# Side-chain swaps in a nanobody against a Shewanella DUF2390 protein

The target is a DUF2390 domain-containing protein from uncultured Shewanella sp.

Target sequence: MEKAHTHSLNWLRSHLKPTLWAECDVLYARDPKGYITLQDTYQLNVNLLLLAQWLDNLHIEHQSLILNTAIWSELNSKVKAHDQNALIPYRQHRRASKSRLSASQYQHMLKKELLLERQTQQFILTELDVILQHADNKDINITPIENINRQTADSEQINHSRNADAYLSLFS

Starting nanobody, numbered sequentially along the chain: EVQLVESGGGLVQAGGSLRLSCVASGINFKFALLAWYRQPPGNERDWVATIGVGGTDYADSVKGRFTVSRDNAKNTLYLQMNSLEPEDTATYYCWDFLRNIWGQGTLVTVSS

All structures and outcomes here are computed predictions, unverified by measurement.

## CDR contacts around target Tyr35 and Leu38

Variant Leu33Glu/Leu98Asn gives a large predicted affinity loss against the starting design, the first incumbent. Originally, CDR1 Leu33 rests on target Gly34 and Leu38, while CDR3 Leu98 meets target Tyr35 and hydrogen-bonds through its backbone to Gln53. The variant has no reliable pose, plausibly because polar groups replace two hydrophobic contacts.

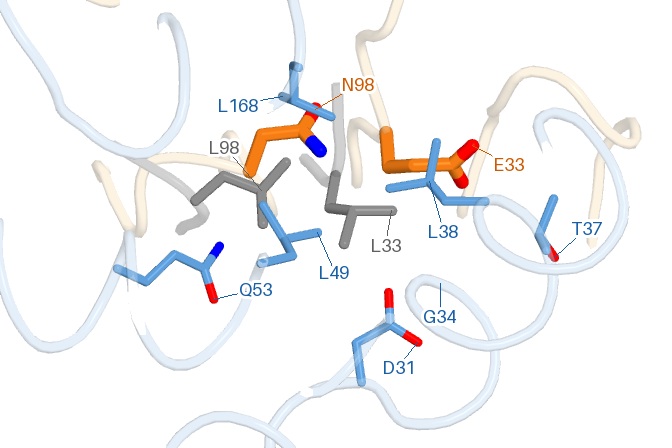
Leu33Glu/Leu98Asn near target Gly34, Leu38 and Gln53, with old side chains gray, new ones orange and target residues blue. Only one of the repeated predictions is pictured each time, with dashes for its possible hydrogen bonds; the discussion ignores those that don't recur across predictions.

Phe31Leu/Gly54Tyr is predicted to be strongly destabilizing for binding. CDR1 Phe31 lies against target Leu38, Tyr42, Leu168 and Phe171, and CDR2 Gly54 grazes target Thr37. Leucine may underfill the hydrophobic patch, or tyrosine may crowd the helix, but no dependable pose emerges to tell.

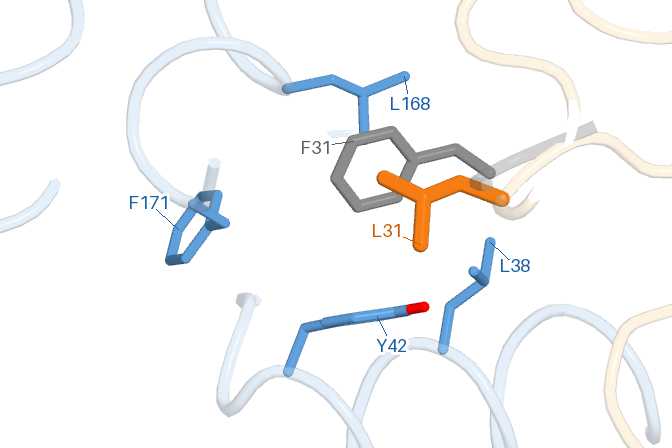
Phe31Leu, overlaid on the incumbent's pose, with target Leu38, Tyr42, Leu168 and Phe171.

The binder is changed by Leu33Val/Ile101Leu, and predicted binding is impaired. Val33 still reaches target Gly34 and Leu38, but CDR3 residue 101 leaves target Arg162 and only brushes Asn149. Binder Val53 also loses target Leu38, and binder Leu98 loses target Tyr35, suggesting that even conservative swaps loosen neighboring contacts.

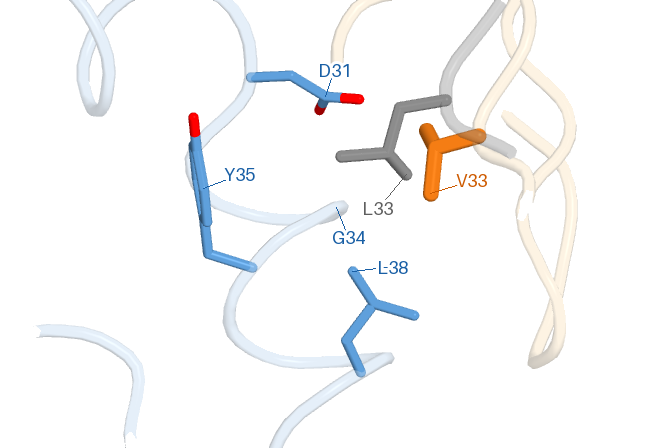
Leu33Val with target Asp31, Gly34, Tyr35 and Leu38.

Variant Val53Leu/Leu98Arg shows a steep drop in predicted affinity. In the incumbent, CDR2 Val53 sits against target Thr37 and Leu38. The variant cannot be placed reliably; extra bulk there, or a charge beside target Tyr35, could be responsible.

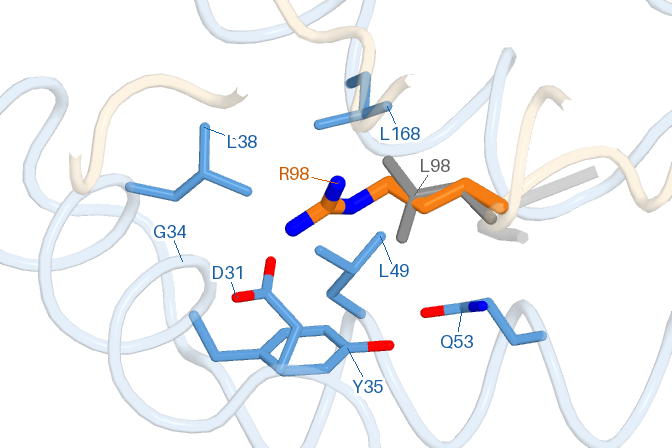
Leu98Arg with target Tyr35, Leu38, Leu49 and Gln53.

Gly52Ala/Ile101Leu is modelled as strongly destabilizing for binding, and its pose is uncertain. CDR2 Gly52 skims target Asp31, where a methyl group may not fit. Leu101 again replaces the isoleucine that meets target Arg162, so the alanine cannot be singled out.

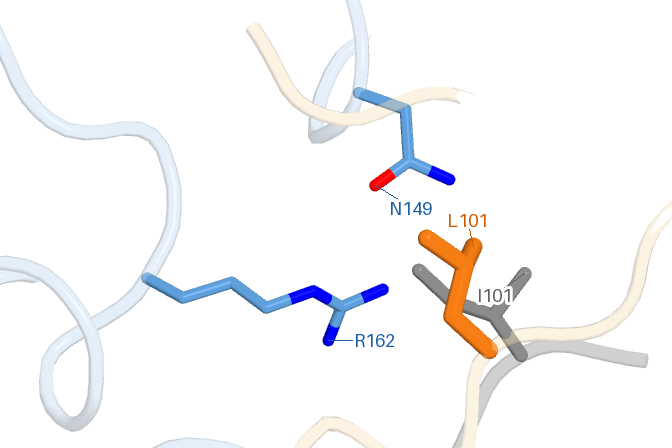
Ile101Leu with target Asn149 and Arg162.

With Lys30Arg/Val53Lys, predicted binding is severely impaired and no credible pose remains. In the incumbent, CDR1 Lys30 lies on target Tyr42 and hydrogen-bonds to the Phe171 backbone. Arginine keeps the charge but alters its geometry, while Lys53 brings a charge to a largely nonpolar contact.

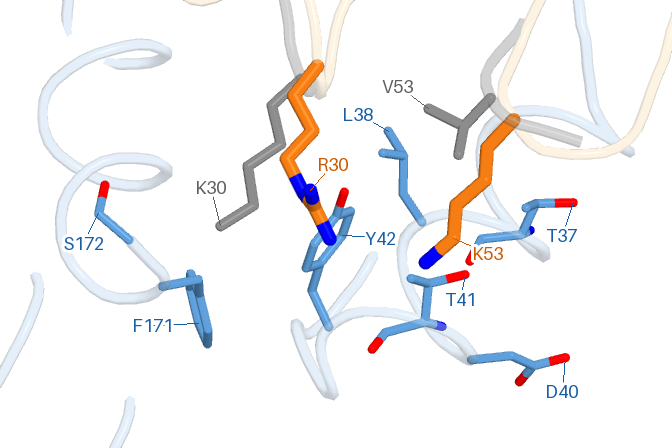
Lys30Arg/Val53Lys, overlaid on the incumbent's pose, with target Thr37, Leu38, Tyr42 and Phe171.

## CDR3 and its neighbors between target Arg30 and Asp165

Variant Phe97Tyr/Arg99Met gives a predicted affinity gain and becomes the incumbent. CDR3 Phe97 touched target Asp31 and Tyr35; Tyr97 gives up Tyr35 but hydrogen-bonds to Asp31 and, through its backbone, to Gln53. Met99 retains arginine's backbone hydrogen bond and packing with target Arg162, and trades the Asp165 salt bridge for packing on Ala164 and Asp165. These contacts apparently outweigh both the bridge and binder Lys30's bond to target Phe171, which also disappears.

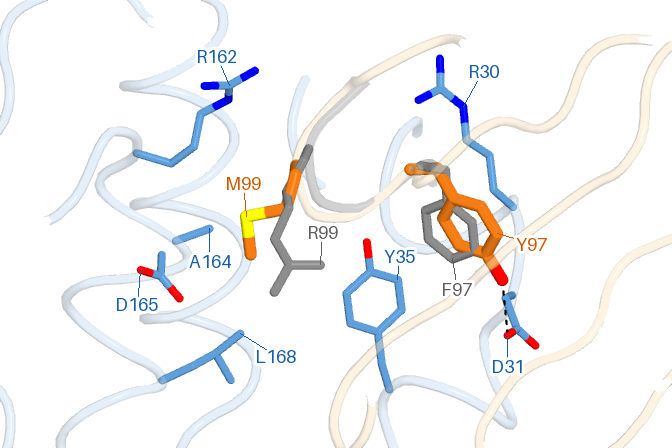
Phe97Tyr/Arg99Met with target Asp31, Tyr35, Arg162, Ala164 and Asp165.

Gly54Asp/Leu98Gln is predicted to destabilize binding sharply, leaving no trustworthy pose. In the incumbent, binder Gly54 passes close to target Lys33, Gly34 and Thr37, and binder Leu98 meets target Tyr35 and Leu49. Aspartate may lack room, and glutamine's amide is probably a poor partner for the nonpolar pair.

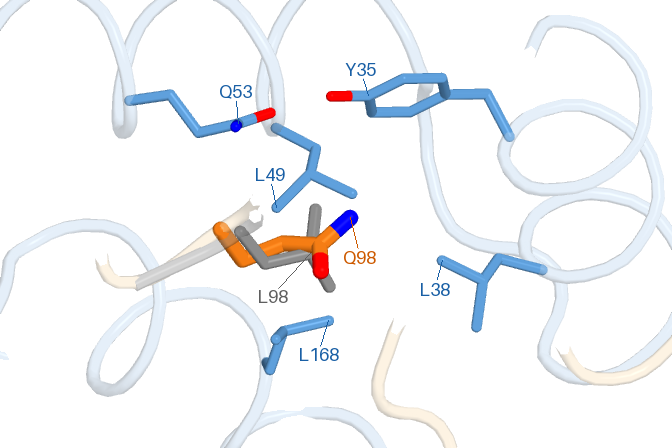
Leu98Gln, overlaid on the incumbent's pose, with target Tyr35, Leu49 and Gln53.

The binder is changed by Leu33Ile/Tyr97Leu. Predicted binding is enhanced, and both swaps carry forward. Leu97 abandons target Asp31 to lie against Arg30 and Tyr35, keeping the backbone bond to Gln53, so the tyrosine hydroxyl appears dispensable. Ile33 touches only target Gly34, whereas leucine also reached Tyr35 and Leu38. Binder Lys30 recovers its bond to target Phe171, while binder Leu98 loses target Leu49. These mixed changes do not clearly explain the gain.

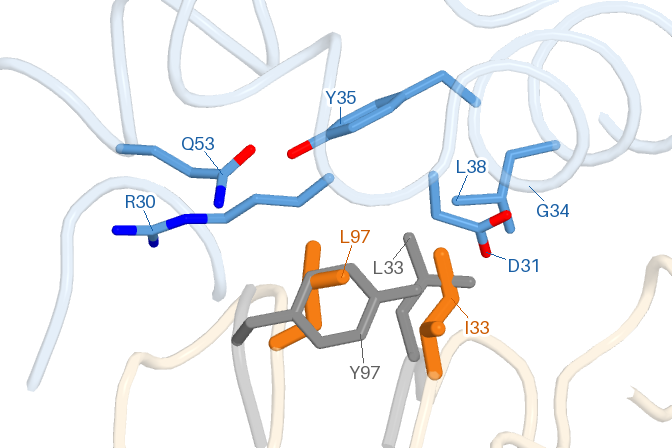
Leu33Ile/Tyr97Leu with target Arg30, Asp31, Gly34, Tyr35 and Gln53.

Variant Ile33Phe/Asn100His brings a large predicted affinity loss, with no settled pose. A phenyl ring may be too bulky against target Gly34, and histidine may fail to reproduce the hydrogen bond from CDR3 Asn100 to target Asn57.

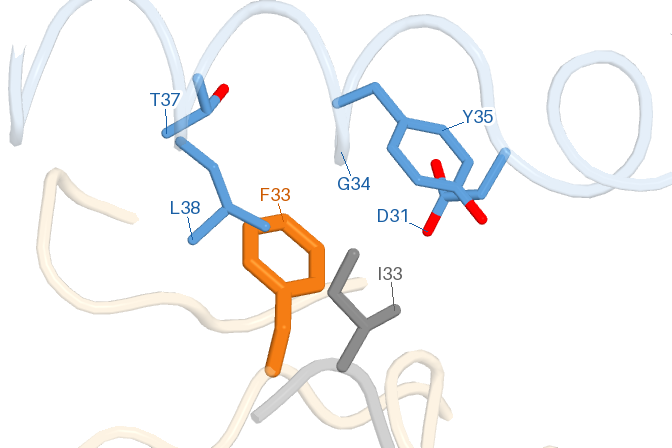
Ile33Phe with target Gly34, Tyr35 and Leu38.

## CDR1 and CDR3 around the target's C-terminal helix

Asn28Ile/Phe31Met is predicted to stabilize binding and becomes the incumbent. CDR1 Asn28 scarcely reached target Ser172, whereas Ile28 covers Leu168, Ser169 and Ser172. Met31 keeps phenylalanine's contacts with target Tyr42, Leu168 and Phe171, exchanging Leu38 for Ser172. Binder Ile33, Val53 and Leu98 pick up target Leu38, Thr41 and Leu49, respectively, although binder Lys30 loses target Tyr42 and Phe171. Broader nonpolar coverage is a likely reason for the gain, but neither swap is tested alone.

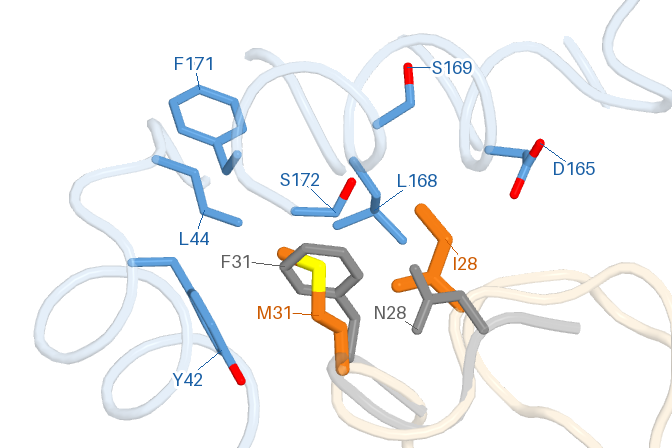
Asn28Ile/Phe31Met with target Tyr42, Leu168, Ser169, Phe171 and Ser172.

After Ile28Arg/Leu98Tyr, computed binding is greatly impaired. Arg28 keeps target Leu168 and Ser169, adding a salt bridge to Asp165 and a hydrogen bond to Ser172. Tyr98 holds target Leu49 and gains Leu168 but loses Tyr35 and the Gln53 backbone bond, while binder Met99 leaves target Ala164. The new polar bonds apparently cannot offset the disturbance of CDR3.

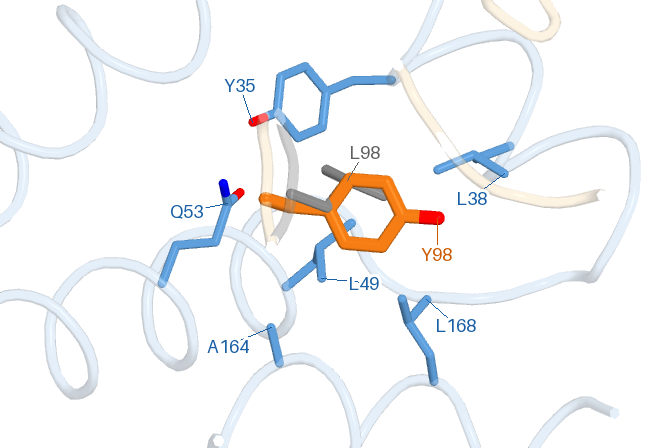
Leu98Tyr with target Tyr35, Leu49, Gln53 and Leu168.

Variant Met31Tyr/Met99Glu shows a major loss of predicted affinity and yields no reliable pose. Since phenylalanine was accommodated at binder position 31, tyrosine's hydroxyl is more suspect than its ring. Glu99 also risks repulsion from target Asp165, which methionine contacts without a charge.

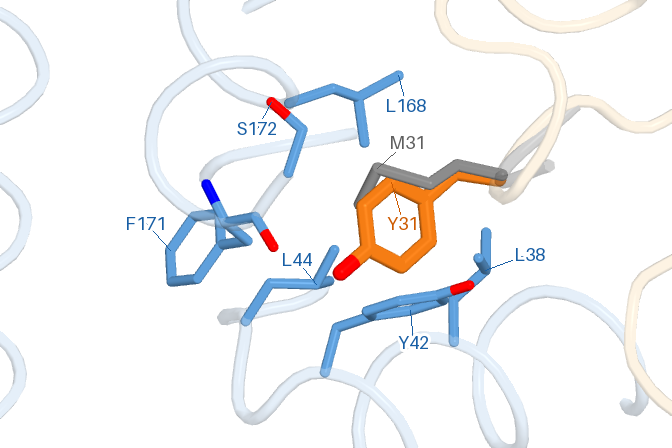
Met31Tyr, overlaid on the incumbent's pose, with target Tyr42, Leu168 and Phe171.

Met31Gly/Leu97Ser is modelled as highly destabilizing for binding, and the placement is again uncertain. Glycine removes the side chain facing target Tyr42, Leu168 and Phe171, while serine offers little to cover target Arg30 and Tyr35. Both probably leave gaps.

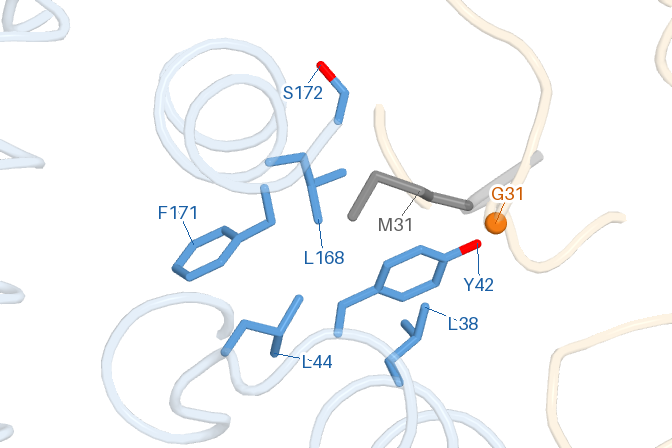
Met31Gly, overlaid on the incumbent's pose, with target Tyr42, Leu168, Phe171 and Ser172.

The binder is changed by Ile28Val/Leu98Val, and a large predicted impairment follows. Val28 loses isoleucine's packing and merely grazes target Asp165. Val98 preserves the backbone bond to target Gln53 but shifts from Tyr35 and Leu49 to Ala164 and Leu168. Side-chain reach seems to matter as well as hydrophobicity.

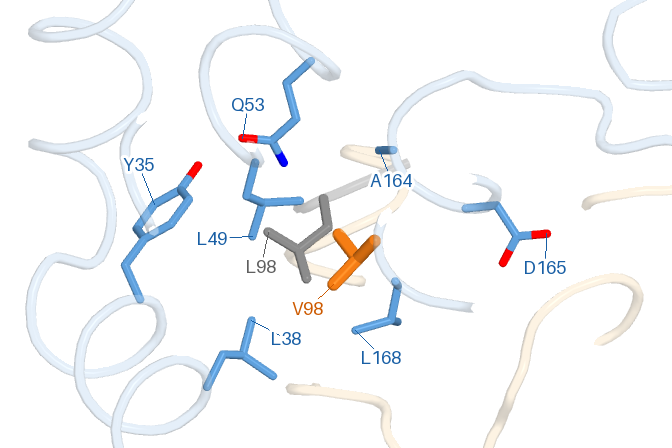
Leu98Val with target Tyr35, Leu49, Gln53, Ala164 and Leu168.

Variant Ile28Asn/Met99Arg, which restores two starting residues, lowers predicted affinity sharply. Asn28 again makes only marginal contact with target Ser172. Arg99 re-forms the salt bridge to target Asp165 but misses Ala164. Binder Ile33 gains target Asp31, while binder Met31 and Val53 lose target Ser172 and Thr41. The result supports Ile28 and Met99 as a pair without separating their contributions.

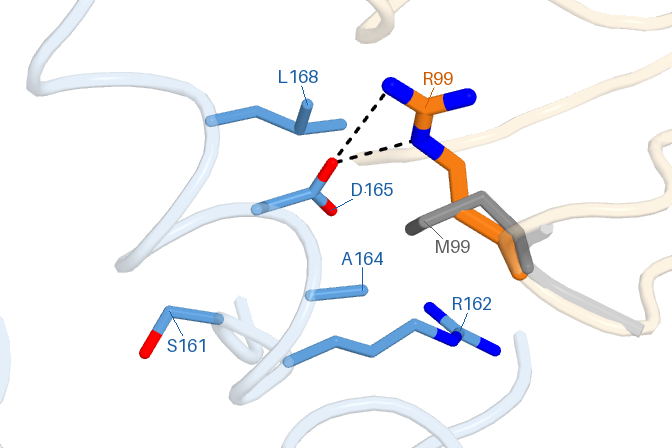
Met99Arg with target Arg162, Ala164 and Asp165.

Ile28Arg/Ile33Pro is predicted to be strongly destabilizing for binding, with no dependable pose. Arginine again replaces the nonpolar contact on target Leu168, and proline may distort the binder backbone that presents residue 33 to target Gly34 and Leu38.

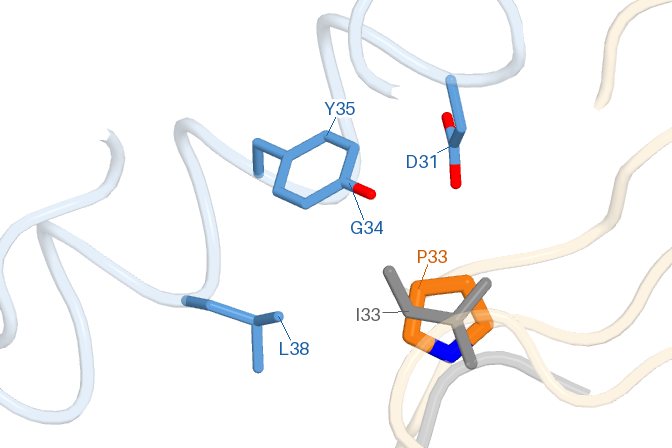
Ile33Pro with target Gly34, Tyr35 and Leu38.

## The complex and the target's preferences

The best design overall carries Asn28Ile/Phe31Met/Leu33Ile/Phe97Leu/Arg99Met. Its interface is modelled with confidence, and its predicted binding is far better than that of the start.

Final sequence: EVQLVESGGGLVQAGGSLRLSCVASGIIFKMAILAWYRQPPGNERDWVATIGVGGTDYADSVKGRFTVSRDNAKNTLYLQMNSLEPEDTATYYCWDLLMNIWGQGTLVTVSS

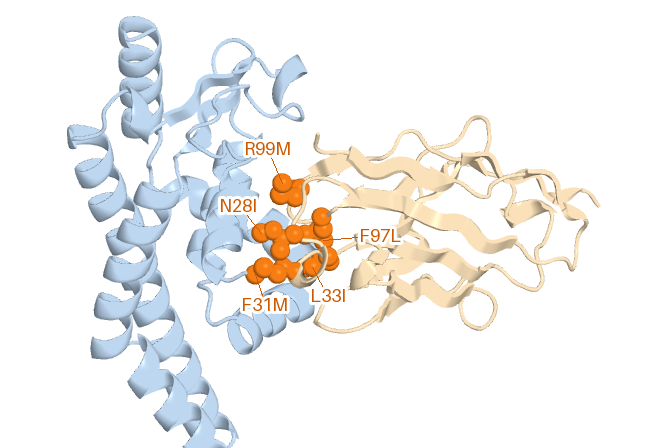
The final complex, with the target pale blue, the binder pale orange and side chains that differ from the start as orange spheres.

The predictions favor medium-sized nonpolar side chains, closely matched in shape, although paired swaps make each preference an inference. In CDR1, these are Ile28 against target Leu168, Ser169 and Ser172, Met31 against target Tyr42, Leu168 and Phe171, and Ile33 against target Gly34 and Leu38. In CDR3, they are Leu97 against target Arg30 and Tyr35, Leu98 against target Tyr35 and Leu49, and Met99 along target Arg162, Ala164 and Asp165. Every variant that replaces Leu98 is predicted to bind much more weakly.

Supporting contacts come from binder Val53 on target Thr37 and Thr41, binder Trp95 on target Arg30, and binder Ile101 on target Arg162. The hydrogen bonds use the binder's backbone: Val2 to target Asn149, Gly54 to target Lys33, Leu97 and Leu98 to target Gln53, and Met99 to target Arg162.

The predictions disfavor shortening the main nonpolar side chains, placing charged or polar groups at those positions, adding a ring or proline at binder position 33, and replacing binder Gly52 or Gly54. Variants that add a salt bridge to target Asp165 while sacrificing packing also fare worse in the model.